Q: The target is a bacterial SnoaL-like domain-containing protein: MTNEEVKGIIENYVQAYNSFDVEGMARLLHTDIVFRNYSNGELNTETKGIEAFRELAEKSAKIFSSRRQTILACLVMDDKAEVQIDYEGTLAIDLPNGLKAGDTLQLKGKSIFMIKEGKVSLIEDYS

The starting binder is a nanobody: QWQLVESGGGLVQAGGSLRLSCTASGFTNYNKLMGWYRQTAGNEREWVAWILTSGNKKYADSVKGRFTISRDNAKNTVYLQMNSLKPEDTAVYYCAALNIPSLDEPLHFYWGQGTPVTVSS

Structure prediction before any mutation:
């Protein structure tokens, strides 16, 4: 795929994420999708396949009353992209130990996307 | 990898003050949710304060009006100013950081090594 085609898929995924459109996210995914989240070098979460991804995405969507990923930079090489992301979310629920619904959280991170057969086959989040 | 390094603990008389510092280092440390917990022997860690990425501050009821959390982003440092200290504030104080990934499971807390604070009568 061209670099522009790869960027377009990633932009569509981020737009679906920001719109709370889990089905829109899932339609962009390969059936063999792997999602991984790394925090401080440790693998914290992994899903394999569409159904596990959908379940995690639906749970995540319920945590926030608003959420937004903003693409700060996107470097595409072949069918792989390294994306720098600014994340903001407002909690919809109270969390343990003092975090409350309405609190706004921001962070920066990096995501690796891989494309297979015109679909997203890997998402790895790093923070 | 990033690390949290606390300093500023020590021995102080009741009614006194201490300022704790926590420096975060590494390539992803600018936008972390940061806070303080404390722990006495045999007990679970007790939340003390958060400073949100928005700058809003939150405190446990037991420390409101006495403790102030603040942040210096240029130094990647979070402070806990502890005034009007009481013997019941004696604990090991831990800096805490919290990441919120794009797709979430339960929250993942990261801790410094801890800095002991003793408040004598």
């Amino acid at each position: 795929m061209t670099n522009e085609e790869v960027k377009g898929i990633i932009e569509n995924y981020v737009q679906a994420y920001n719109s709370f459109d889990v089905e829109g996210m899932a339609r962009l995914l390969h059936t063999d999708i792997v999602f991984r989240n790394y925090s401080n070098g440790e693998l914290n979460t992994e899903t394999k396949g569409i159904e596990a991804f959908r379940e995690l995405a639906e749970k995540s969507a319920k945590i926030f009353s608003s959420r937004r990923q903003t693409i700060l930079a996107c470097l595409v090489m072949d069918d792989k992209a390294e994306v720098q992301i600014d994340y903001e979310g407002t909690l919809a629920i109270d969390l343990p130990n003092g975090l409350k619904a309405g609190d706004t959280l921001q962070l920066k991170g990096k995501s690796i996307f891989m494309i297979k057969e015109g679909k997203v086959s890997l998402i790895e989040d790093y923070s | 990898q990033w690390q949290l390094v606390e300093s500023g603990g020590g021995l102080v008389q009741a009614g006194g003050s201490l300022r704790l510092s926590c420096t975060a280092s590494g390539f992803t440390n600018y936008n972390k949710l940061m806070g303080w917990y404390r722990q006495t022997a045999g007990n679970e860690r007790e939340w003390v304060a958060w400073i949100l990425t928005s700058g809003n501050k939150k405190y446990a009821d037991s420390v409101k009006g006495r403790f102030t959390i603040s942040r210096d982003n240029a130094k990647n440092t979070v402070y806990l100013q502890m005034n009007s200290l009481k013997p019941e504030d004696t604990a090991v104080y831990y800096c805490a950081a919290l990441n919120i990934p794009s797709l979430d499971e339960p929250l993942h807390f990261y801790w410094g090594q801890g800095t002991p604070v003793t408040v004598s009568s």

Where do they meet?

A: The binder's CDR3 reaches into a pocket lined by target Y17, F35, F53 and D125, while CDR2 and framework residues meet the target loop around N97. Numbering is sequential along each chain, not by antibody convention. All structures and binding outcomes here are predictions, not measurements.

Q: What do L98Y and P101S do in CDR3?

A: They are predicted to impair binding. Binder P101 rests against target N37, and L98 only grazes target L99. The variant cannot be placed reliably, so its contacts offer no explanation.

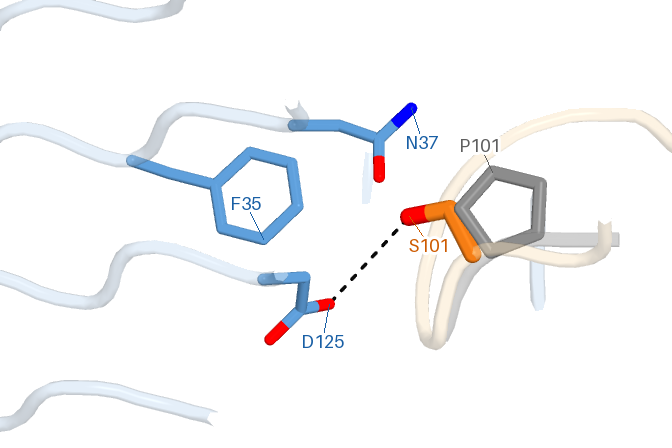
P101S near target F35, N37 and D125, with the old side chain gray, the new one orange and target residues blue. Throughout, dashed lines are the polar contacts of just the one model drawn; the text counts only contacts that most of the models share.

Q: And S102R with E105I, in the same loop?

A: The modelled interaction gets stronger, making this the running best. Serine already hydrogen-bonds to target D125. Arginine forms a salt bridge there and also bonds to target Q69, S111 and the backbones of K110 and Y126. Binder I105 meets target I63, whereas glutamate made little contact. The arginine network looks important, though the mutations arrive together.

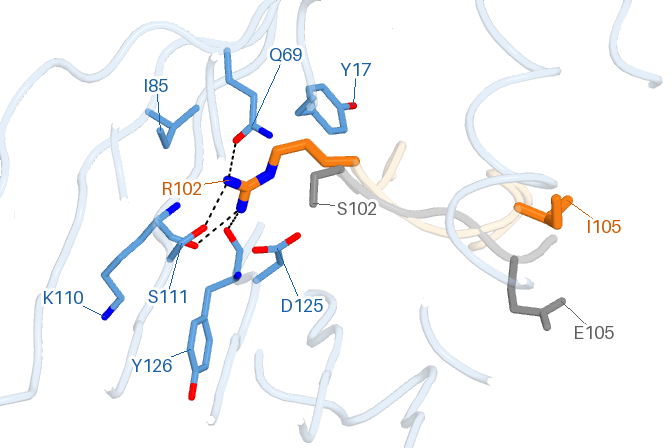
S102R and E105I, with target Y17, Q69, S111 and D125.

Q: Building on that, what about T28A and N99L?

A: Predicted binding is weaker. In CDR1, alanine keeps the backbone hydrogen bond to target N40 but loses the side-chain one. In CDR3, leucine still touches target S39 but cannot replace asparagine's bonds to S39 and S127. Either polar loss could matter.

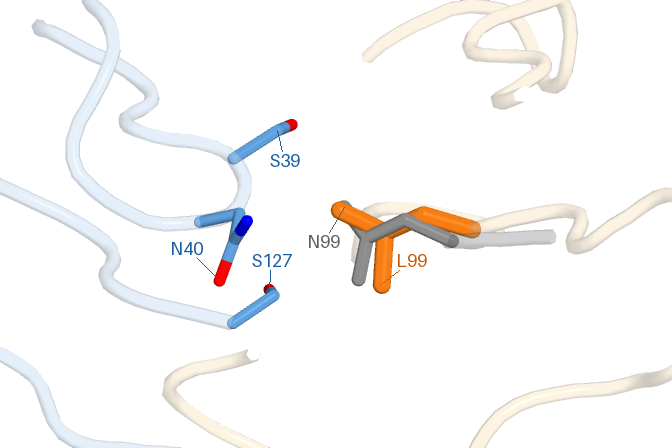
N99L beside target S39, N40 and S127.

Q: How do F27L and L98H fare?

A: The variant underperforms in silico. Binder residue 27 still lies against target N40, and residue 98 remains marginal. Elsewhere, hydrogen bonds from binder N99 to target S127 and binder Y110 to target S39 disappear, so the cost may be indirect.

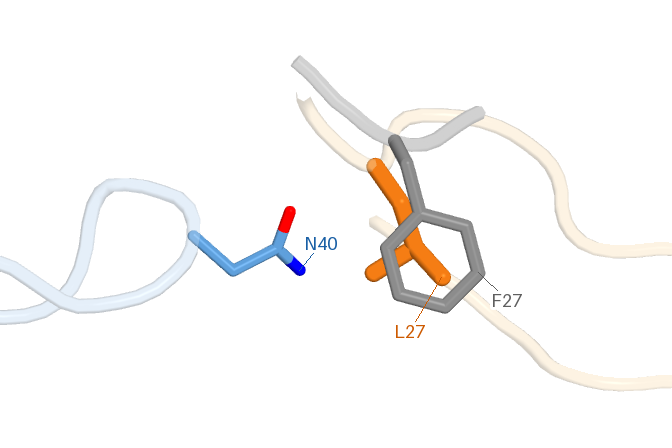
F27L beside target N40.

Q: What happens with W50T in CDR2?

A: It is predicted to improve binding and joins the running best. Threonine keeps the hydrogen bond to the target N97 backbone while giving up tryptophan's contact with target L99. Binder W2 and K32 gain bonds to target E42 and N40, respectively. Perhaps the smaller side chain lets the nanobody settle differently.

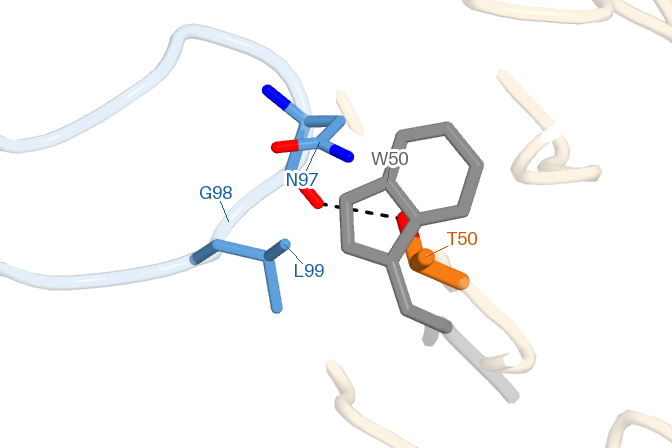
W50T beside target N97, G98 and L99.

Q: And N99T with D104S in CDR3?

A: The pair is predicted to be neutral and is not kept. Threonine hydrogen-bonds to target S39 where asparagine bonded to S127. Serine preserves the bond to target T45 and adds a backbone bond to target S60. Small polar residues seem able to cover these roles.

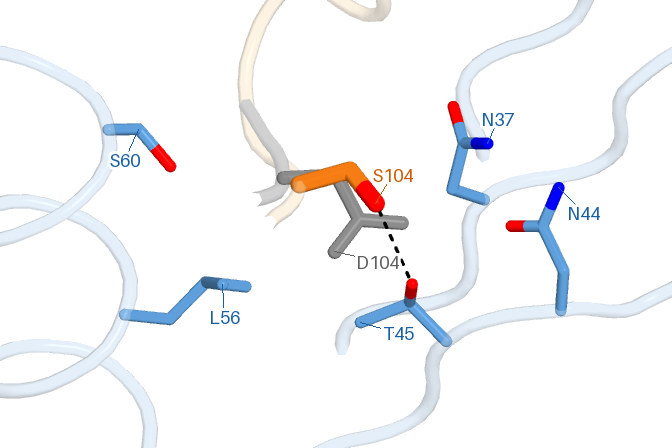
D104S near target N37, T45 and S60.

Q: What about N31R and I105W?

A: The modelled interaction gets weaker. In CDR1, N31 lies against target K108 and bonds to its backbone, and arginine loses both contacts. Tryptophan at binder 105 stays on target K59 and trades S60 for I63. The CDR1 loss is a plausible cause, but it is not isolated.

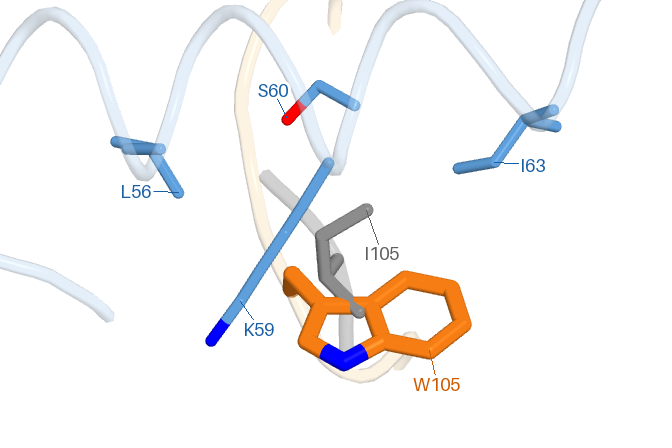
I105W near target K59, S60 and I63.

Q: Does L103M change anything?

A: Predicted binding is about the same, so leucine stays. This CDR3 residue sits among target Y17, F35, F53 and A57. Methionine keeps those neighbours and also reaches target M25 and L56. The hydrophobic pocket apparently accepts either chain without rewarding the extra reach.

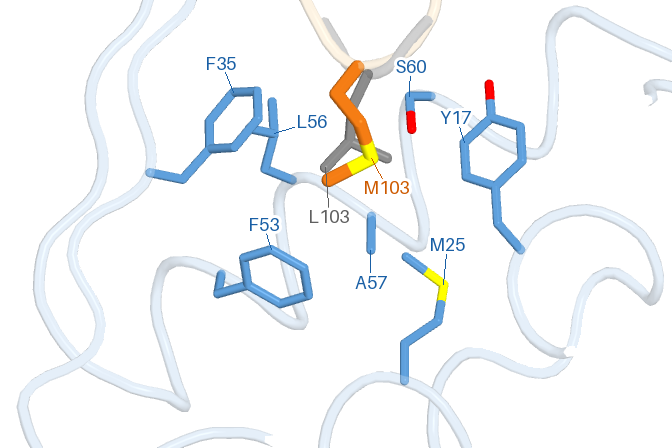
L103M among target Y17, M25, F35, F53 and L56.

Q: What if N99L is paired with R102G?

A: Predicted binding is far weaker. Glycine has no side chain to supply the salt bridge to target D125 or the surrounding hydrogen bonds, and leucine drops the bond to target S127. The earlier N99L variant suffers less, which suggests that removing arginine accounts for much of this.

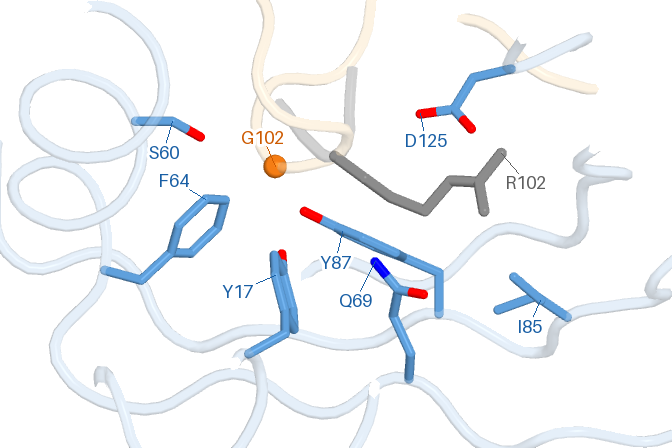
R102G near target Y17, Q69, Y87 and D125.

Q: How does L103F do?

A: It is predicted to be deleterious. Phenylalanine retains leucine's partners and adds target M25 and S60, but binder R102, D104 and Y110 each lose a contact. Since flexible methionine is tolerated, the rigid ring may be displacing the loop.

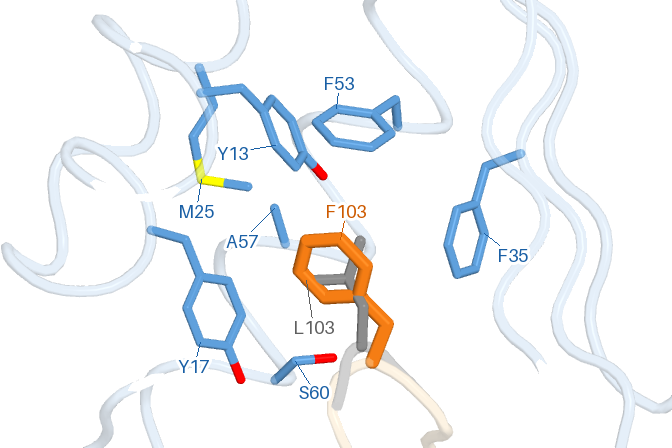
L103F among target Y17, M25, F35, F53 and S60.

Q: And R102S with H108T?

A: This variant underperforms the running best in silico. Serine keeps its backbone bond to target Y17 and touches Y87, but arginine's polar network is gone. Farther along CDR3, threonine scarcely reaches target N44, where histidine rested. Both replacements may simply be too short.

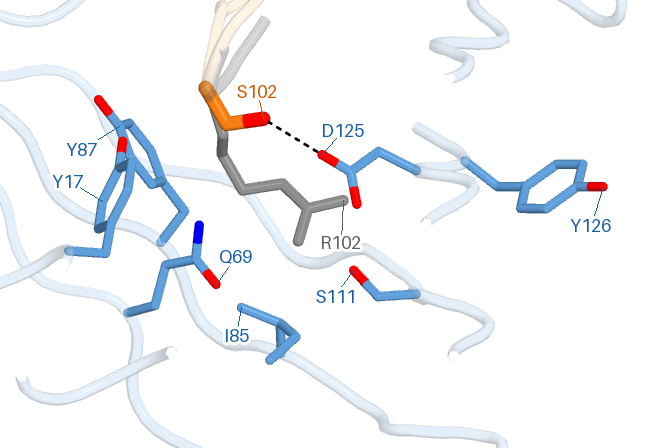
R102S near target Y17, Q69, Y87 and D125.

Q: What do K32R and H108R bring?

A: They are predicted to be beneficial, and both enter the running best. In CDR1, R32 repeats lysine's bonds to target N40 and the S127 backbone. Binder R108 stays against target N44 and adds a hydrogen bond to its backbone. That is the clearest local gain, although neither mutation is assessed alone.

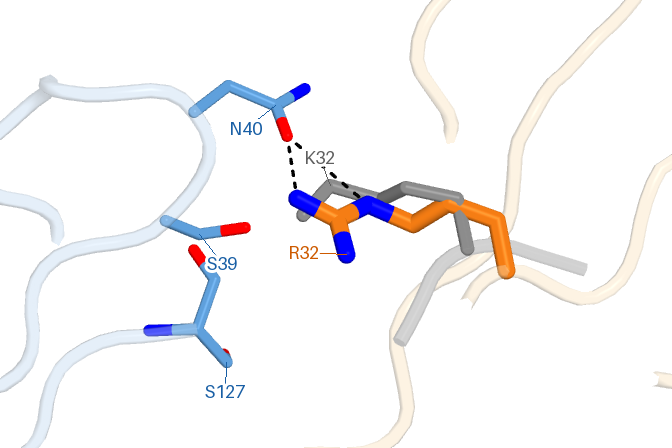
K32R beside target S39, N40 and S127.

Q: What about R102W and Y110H?

A: Together they are predicted to impair binding. Tryptophan touches more of the pocket and bonds to target D125, yet loses the bonds to target Q69, S111, K110 and Y126. At the end of CDR3, histidine loses tyrosine's bonds to target S39 and N44. Added bulk seems not to make up for these polar losses.

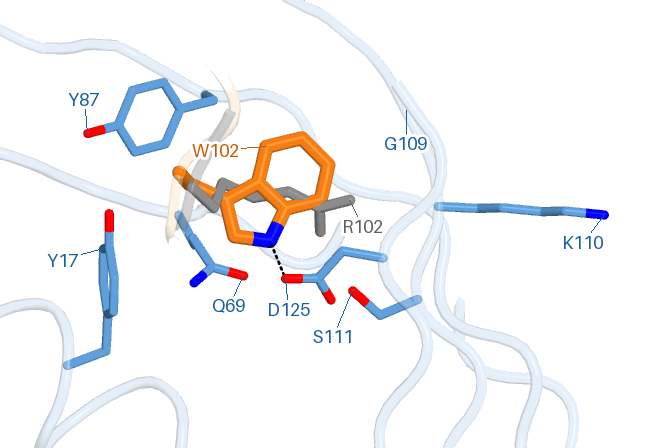
R102W among target Y17, Q69, Y87, S111 and D125.

Q: And N31D with T50K?

A: The modelled interaction gets much weaker. Aspartate loses asparagine's hold on target L107 and K108, and neighbouring binder R32 loses its hydrogen bonds too. Lysine trades the bond to the target N97 backbone for one to G98 and forms a salt bridge with target D103. That new charge pair apparently cannot offset the lost anchors.

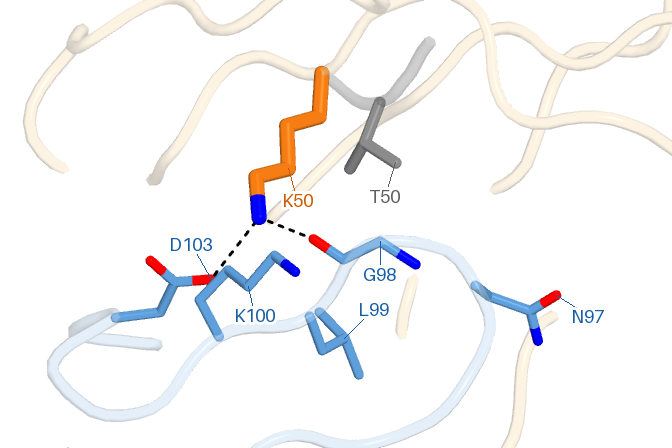
T50K near target N97, G98 and D103.

Q: How does I100L compare?

A: It underperforms in silico. Both isomers touch target L105 and L107 from CDR3, but only isoleucine reaches target F64 here. The position of the branch probably matters for fitting this hydrophobic patch.

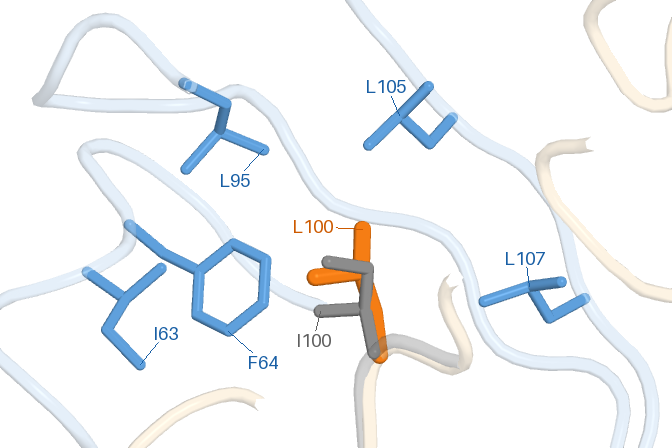
I100L near target F64, L105 and L107.

Q: What comes of F27Y and L98K?

A: The pair is predicted to be strongly deleterious. Tyrosine loses phenylalanine's contact with target N40, and binder R32 also loses its bond there. Lysine only brushes target L95 and N97, whereas leucine sat against N97. An unpaired charge could be costly, but the two effects cannot be separated.

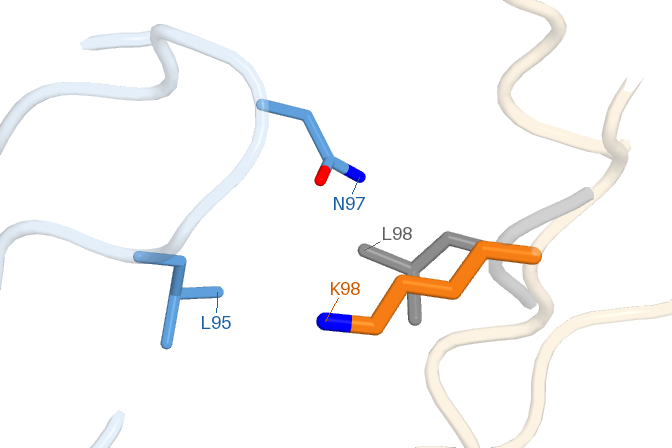
L98K near target L95 and N97.

Q: And Y110L?

A: Predicted binding is weaker. Leucine preserves the contact with target N40 but cannot hydrogen-bond to target S39 or N44. With histidine also missing those bonds, tyrosine's long reach and hydroxyl appear to suit this spot.

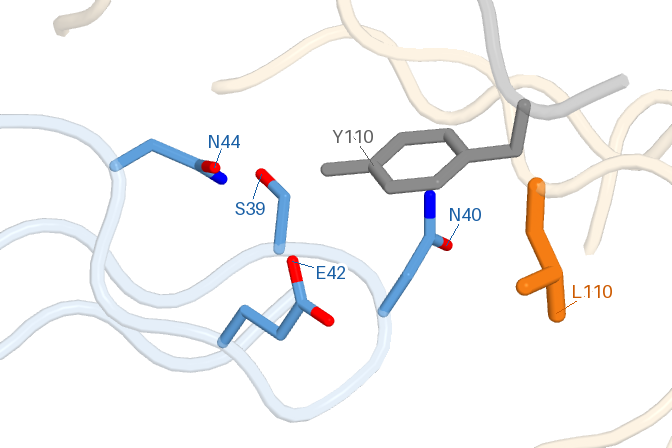
Y110L near target S39, N40 and N44.

Q: Which design comes out best overall?

A: The one carrying K32R, W50T, S102R, E105I and H108R, whose predicted binding is far stronger than the starting design's: QWQLVESGGGLVQAGGSLRLSCTASGFTNYNRLMGWYRQTAGNEREWVATILTSGNKKYADSVKGRFTISRDNAKNTVYLQMNSLKPEDTAVYYCAALNIPRLDIPLRFYWGQGTPVTVSS

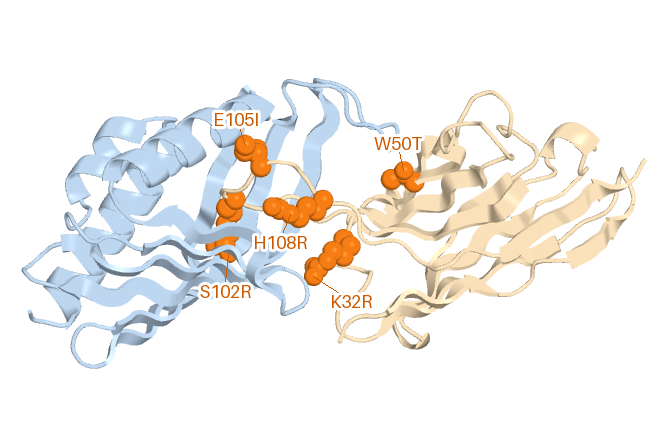
The final complex, with the target pale blue, the binder pale orange and the mutated side chains as orange spheres.

Q: So what does this target want from a binder?

A: The predictions favor a CDR3 that matches both kinds of chemistry in the pocket. Arginine at binder 102 supplies hydrogen-bond donors around target Q69, S111 and acidic D125. Leucine or methionine at 103 fits the aromatic lining, and isoleucine at 100 suits the patch at target F64.

Around the pocket, they favor tyrosine at binder 110, a small polar residue at 99, and threonine over tryptophan at 50. Binder F27, N31, R32, L98, I105 and R108 have support only from paired mutations.

They disfavor shortening 102, putting phenylalanine at 103, and giving up the hydrogen bonds around target S39, N40 and N44. Extra contacts alone do not ensure stronger predicted binding.